# Redesigning a minibinder against a DinB-like protein

The starting design was an 85-residue minibinder that lay with its second and third helices against the target, a bacterial DinB-like domain-containing protein. Every structure and binding effect described here was computed rather than measured.

Target sequence: MSNETTSAFLSAFVELFDEAYSGPSDSKYTFFTDNAPNSAILGTLDTLSAEQASRLQSSEQSIASHAEHLRWSLELAQAYFRGEQPKADWEESWRVTSVTDEEWKALRDNLRREYKEVRDAIGAVTDWSNPFFLKGTLALLPHAAYHLGAIRQMVKSI

Starting design: SNMEGMSPEEKRRKLKALLAAIRDRFKEAERNGDDDEMDRARYEFAVVFADVGLFLYENADGSVDDEDLEELAQRALDLFNFMRQ

Helix 2 supplied much of the nonpolar contact. Its Phe49 sat among target Phe9, Ala12, Phe13 and Leu16, while its Tyr57 rested against target Trp128 and Leu134. Helix 3 ran from the target's N-terminus to target Phe31, and the binder's tail hydrogen-bonded to target Thr30.

Each trial was made from, and compared with, the best design so far, called the reference. All changes were in the binder.

## Trial 1: Leu77Arg

Against the target, the Leu77Arg form was predicted to perform worse than the reference. Leucine, on helix 3, had rested against target Ala8. The arginine could not be placed reliably, so a mismatch between its charge and that nonpolar spot was only a possible explanation. Leucine stayed.

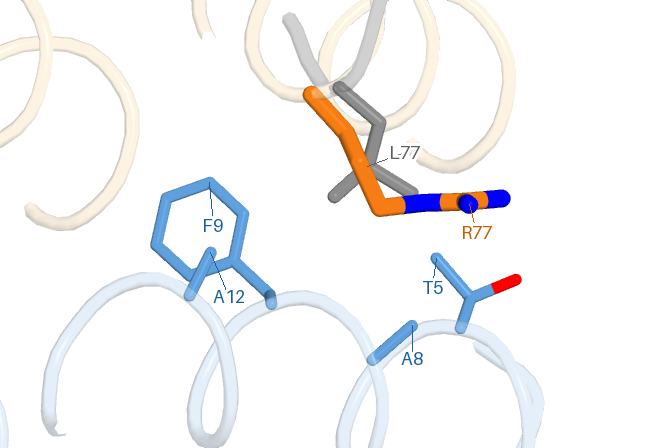
Leu77Arg, with the old side chain in gray, the new one in orange, and target Thr5, Ala8, Phe9 and Ala12 in blue. Throughout, dashed lines are the polar contacts of just the one model drawn; some don't hold up in repeat predictions, and the text doesn't count them.

## Trial 2: Asp51Glu and Tyr57Ile

The prediction marked Asp51Glu with Tyr57Ile as probably indistinguishable from the reference. Neither acid at position 51 held a lasting contact with the target. Isoleucine at 57 kept target Leu134 but lost Trp128, suggesting that the ring's extra reach was dispensable here. Neither change was kept.

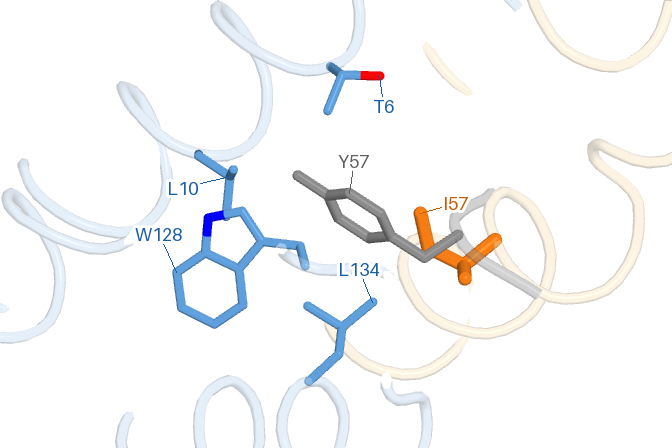
Tyr57Ile with target Thr6, Leu10, Trp128 and Leu134.

## Trial 3: Leu54Val and Gln85Asn

With Leu54Val and Gln85Asn, predicted binding rose sharply. On helix 2, leucine had touched target Leu134 and Lys135, whereas the smaller valine touched only Lys135. At the C-terminus, asparagine preserved the backbone pairing with target Thr30 and hydrogen-bonded to it through its side chain. The shorter amide may have suited that loop, but the effects of the changes could not be separated. Both entered the reference.

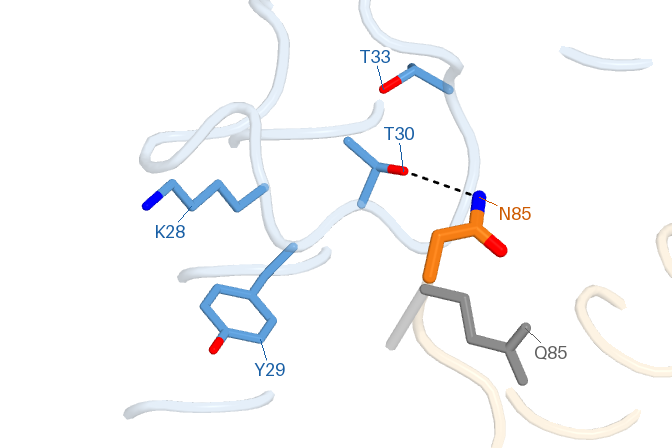
Gln85Asn with target Lys28, Tyr29, Thr30 and Thr33.

## Trial 4: Val54Met and Glu70Leu

The form carrying Val54Met and Glu70Leu performed far worse than the reference in the prediction. Methionine regained target Leu134, but leucine on helix 3 could not make the glutamate's hydrogen bonds to target Ser2 and Thr5. Binder Gln74 also lost its bond to that threonine, and binder Tyr43 and Phe49 lost some packing. Either the missing bonds or the extra bulk at 54 could have been responsible. Both changes were dropped.

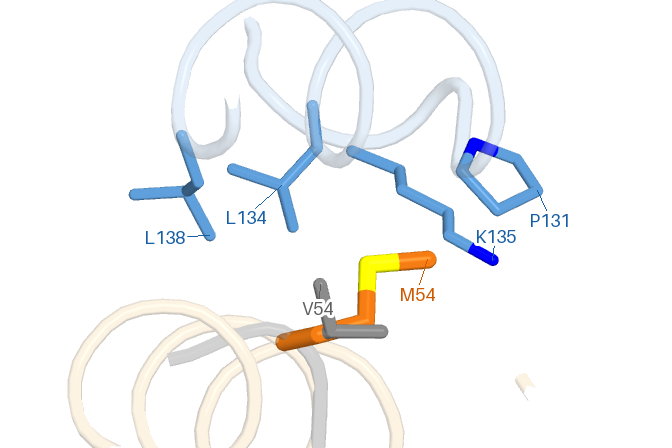
Val54Met with target Pro131, Leu134, Lys135 and Leu138.

## Trial 5: Val47Arg and Gly53Ala

Val47Arg with Gly53Ala was flagged as probably much looser in modelled binding. Arginine, like valine, only grazed target Pro142. Alanine pressed its methyl group against target Phe9 and Leu138, which glycine had merely brushed. Farther along helix 2, Arg42 lost its hydrogen bond to the target Phe31 backbone, and binder Tyr43 traded target Pro142 and Tyr146 for Phe32. The methyl may have wedged the helix out of position, although the new charge could also have mattered. The reference stood.

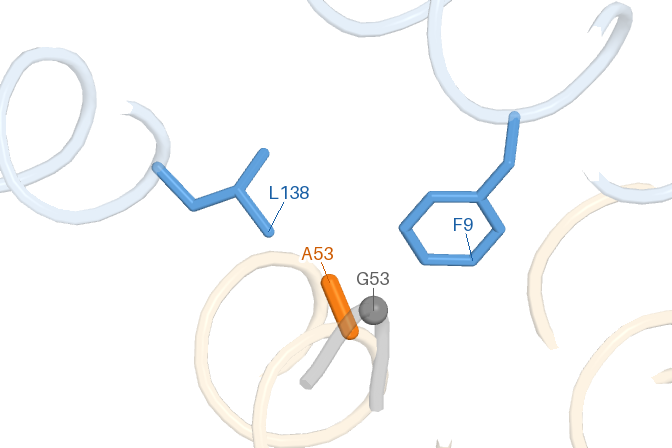
Gly53Ala with target Phe9 and Leu138.

## Trial 6: Leu77Lys

With Leu77Lys, predicted binding fell steeply. Lysine gave up the leucine's contact with target Ala8 and found no stable partner, while contacts elsewhere rearranged. Together with the arginine result, this suggested that a long, positively charged side chain was a poor substitute for nonpolar packing here. Leucine was again retained.

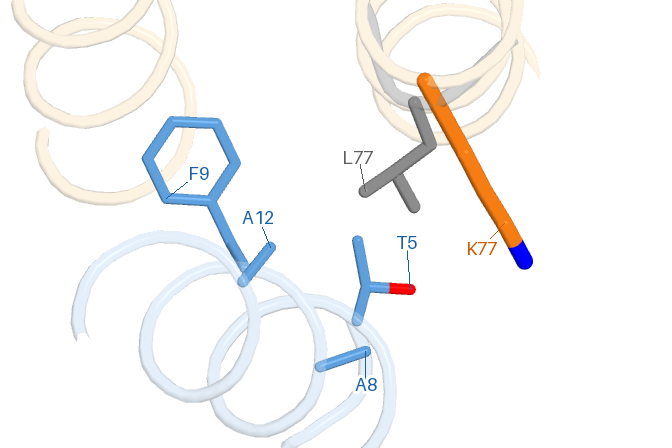
Leu77Lys with target Thr5, Ala8, Phe9 and Ala12.

## Trial 7: Phe80Arg

Against the target, the Phe80Arg form was predicted to perform far better than the reference. The phenylalanine on helix 3 had lain against target Ala12, Leu16 and Phe31. Arginine lost Leu16, kept the others and formed a salt bridge with target Glu15. Its hydrocarbon stem apparently replaced much of the ring's packing while its charged tip found a partner, as lysine at 77 had not. Among other shifts, binder Glu58 gained a salt bridge with target Lys135. Phe80Arg was carried forward.

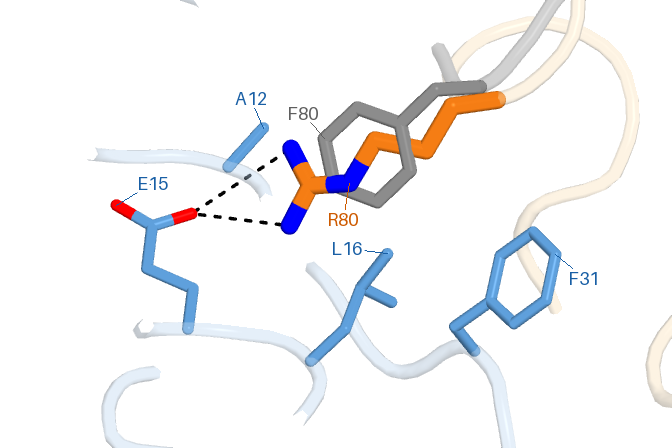
Phe80Arg with target Ala12, Glu15, Leu16 and Phe31.

## Trial 8: Glu58Thr

The prediction marked Glu58Thr as probably far looser than the reference. Threonine is short and neutral, and cannot reproduce the glutamate's salt bridge from helix 2 to target Lys135. That loss was a plausible cause, but no dependable structure emerged to support it. Glutamate stayed.

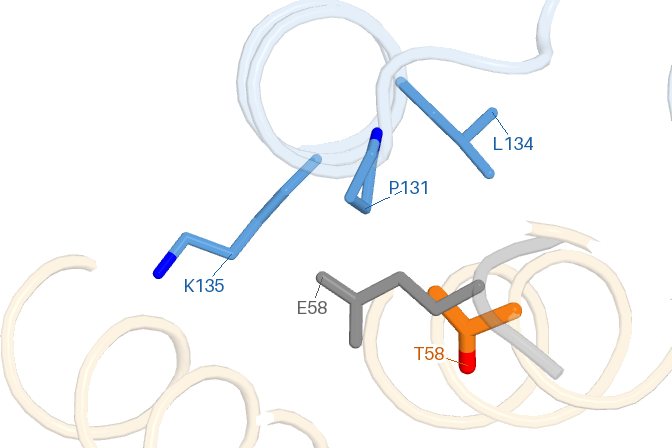
Glu58Thr with target Pro131, Leu134 and Lys135.

## Trial 9: Glu70Lys and Ala73Leu

With Glu70Lys and Ala73Leu, computed binding went up. Lysine surrendered the hydrogen bonds to target Ser2 and Thr5 and made only glancing contact. One turn along helix 3, leucine settled against target Thr5, Ala8 and Phe9, where alanine had hardly reached the surface. Filling this space seemed the likelier source of the gain, although neither change was tested alone.

Elsewhere, binder Asp36 gained a hydrogen bond to target Gln153. Binder Glu58 lost its salt bridge, which was evidently not essential in this setting. Both changes joined the reference.

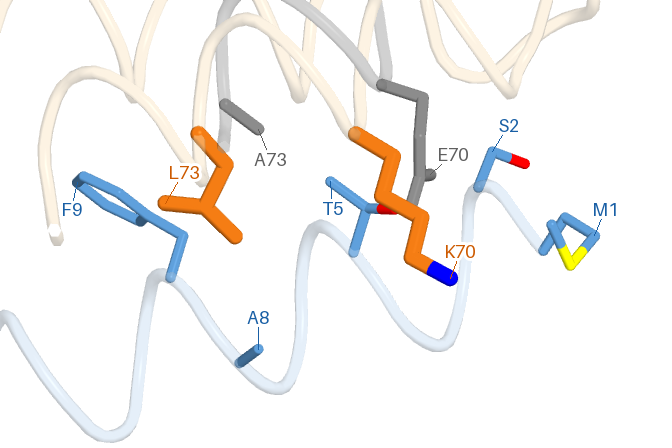
Glu70Lys and Ala73Leu with target Met1, Ser2, Thr5, Ala8 and Phe9.

## Trial 10: Lys70Glu and Arg84Gln

The form with Lys70Glu and Arg84Gln was predicted to perform on a par with the reference. The restored glutamate did not recover its hydrogen bonds and lay near the like charge of target Glu4. In the tail, glutamine kept the arginine's contact with target Tyr29 and added Thr30. Unless the effects cancelled, neither positive charge mattered much. The pair was not adopted.

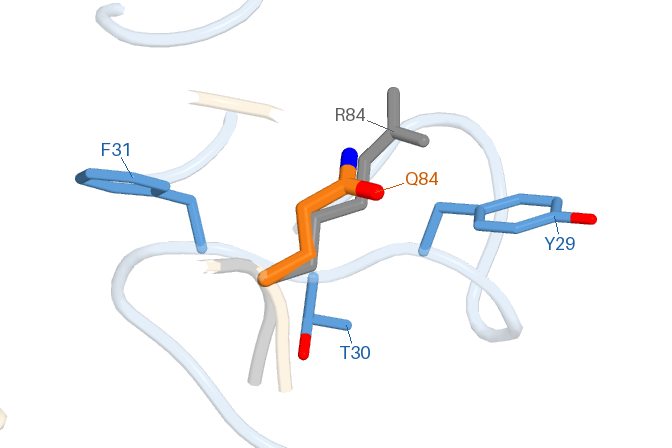
Arg84Gln with target Tyr29, Thr30 and Phe31.

## Trial 11: Lys70His

Lys70His came out as probably indistinguishable from the reference in predicted binding. Lysine had skimmed target Met1 and Thr5, and histidine skimmed only Thr5. With leucine at 73, position 70 appeared to contribute little. Lysine remained.

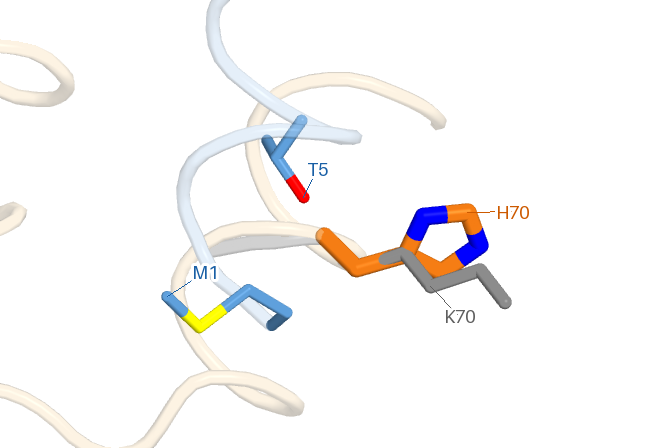
Lys70His with target Met1 and Thr5.

## Trial 12: Gly53Ala and Tyr57Val

With Gly53Ala and Tyr57Val, modelled binding dropped sharply. In the reference, the tyrosine hydrogen-bonded to the target Thr6 backbone and lay against target Thr6, Phe9, Trp128 and Leu134, while the glycine lightly touched target Phe9 and Leu138. The placement of both new residues was uncertain. Valine may have been too short, or alanine too large. Gly53Ala had now featured in two large losses, though never alone. Both changes were discarded.

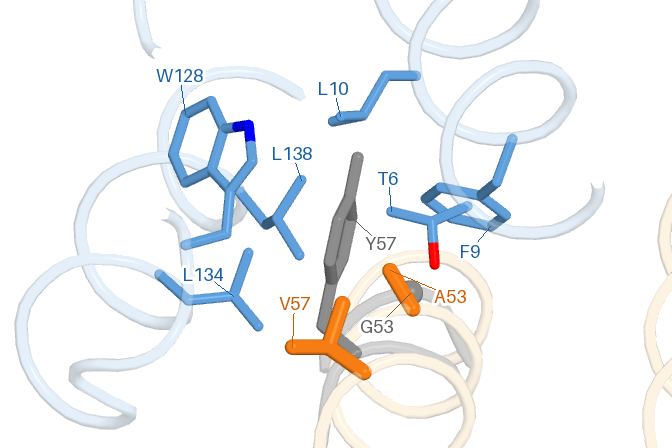
Tyr57Val and Gly53Ala with target Thr6, Phe9, Leu10, Trp128, Leu134 and Leu138.

## Trial 13: Glu4Gly and Leu77His

Against the target, the form with Glu4Gly and Leu77His was expected to perform about as well as the reference. Binder position 4, in a loop, had no persistent target contact either way. Leucine at 77 by now only brushed target Ala12, as did histidine. Histidine may have been tolerated because it is mostly uncharged, or because binder Leu73 had taken over the packing against target Ala8. The reference was unchanged.

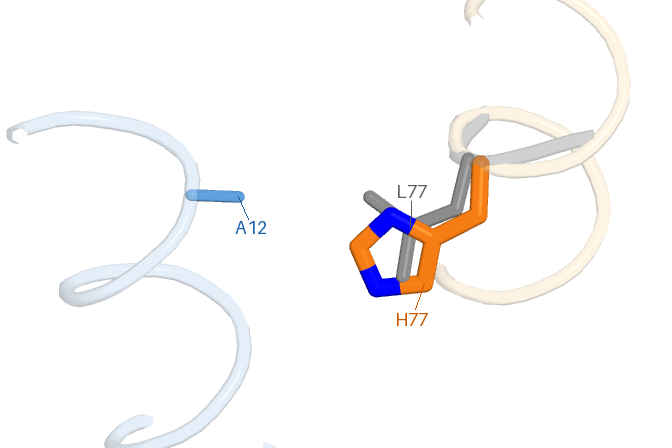
Leu77His with target Ala12.

## Trial 14: Tyr57Phe and Asn85Gln

The prediction rated Tyr57Phe with Asn85Gln as probably no different from the reference. Phenylalanine lost the hydrogen bond to target Thr6 but retained the ring's packing and added target Met1 and Leu10, so the hydroxyl seemed unnecessary. Glutamine maintained the backbone pairing with target Thr30. This tolerated reversal hinted that Leu54Val had mattered in trial 3, although the surrounding design now differed. Neither change was carried forward.

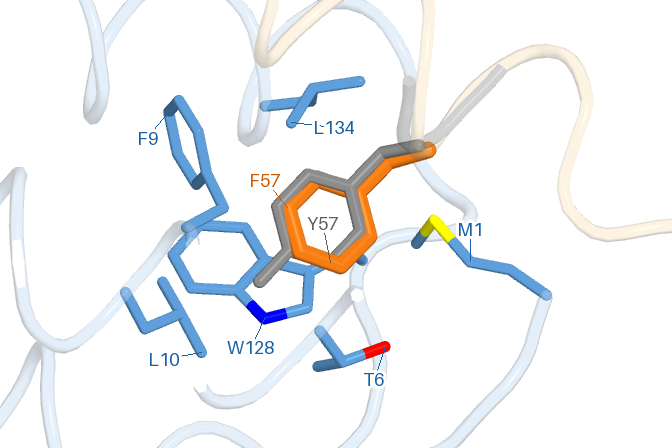
Tyr57Phe with target Met1, Thr6, Phe9, Leu10, Trp128 and Leu134.

## Trial 15: Phe45Trp and Asp66Asn

With Phe45Trp and Asp66Asn, predicted binding stayed about level. The larger ring on helix 2 kept target Phe31 and reached Leu16. On helix 3, asparagine exchanged the aspartate's contacts with target Met1 and Ser2 for a hydrogen bond to Thr5. Binder Arg42 meanwhile lost its bond to the target Phe31 backbone, so gains and losses may have balanced. The pair was set aside.

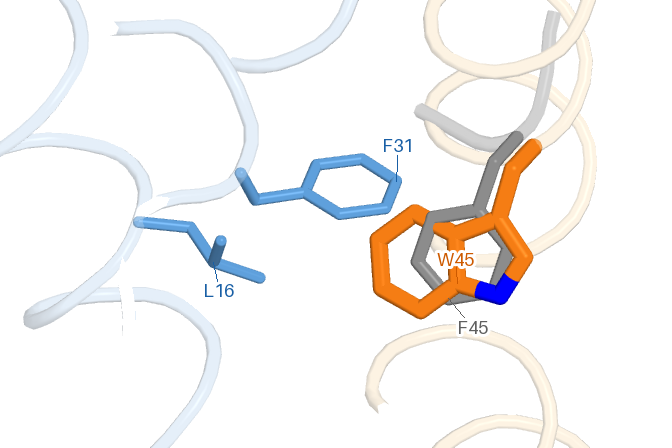
Phe45Trp with target Leu16 and Phe31.

## The design with Leu54Val, Glu70Lys, Ala73Leu, Phe80Arg and Gln85Asn

The best design overall came from trial 9. It was predicted to bind far better than the starting design, and its interface was modelled with confidence.

Final design: SNMEGMSPEEKRRKLKALLAAIRDRFKEAERNGDDDEMDRARYEFAVVFADVGVFLYENADGSVDDEDLKELLQRALDLRNFMRN

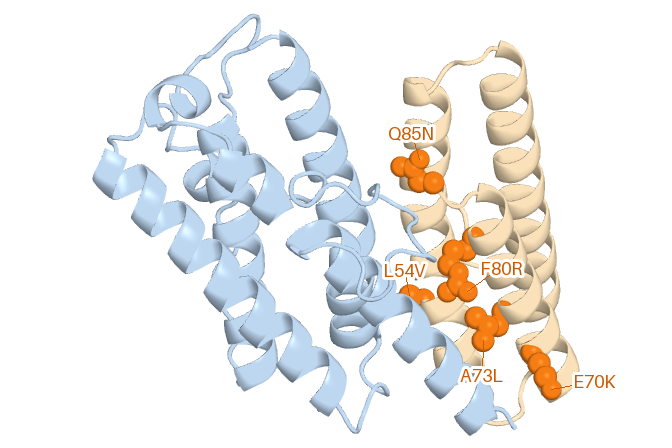
The whole final complex, with the target in pale blue, the binder in pale orange and the side chains that differ from the start as orange spheres.

## What this target wants from a binder

The predictions favored a nonpolar core against the target's first helix and its Leu134 to Pro142 stretch. Binder Ala46, Phe49, Ala50 and Leu56 lay in this core but were never varied. Beside them, the favored design had glycine at 53, a compact valine at 54 and a space-filling leucine at 73, each assessed only in paired changes. Position 57 accepted sizeable hydrophobic side chains: tyrosine, phenylalanine or isoleucine.

Around the core, the predictions favored polar groups with a partner in reach. Clearest was arginine at 80, which combined packing against target Phe31 with a salt bridge to target Glu15. Glutamate was preferred to threonine at 58, and either asparagine or glutamine at 85 supported backbone pairing with target Thr30. Once binder Leu73 was present, positions 45, 66, 70 and 84 tolerated the replacements tried.

The predictions argued against lysine or arginine at 77. Less certainly, because the changes came in pairs, they disfavored added bulk at 53 or 54, arginine at 47, valine at 57, and removing the hydrogen bonds at 70 without new packing nearby.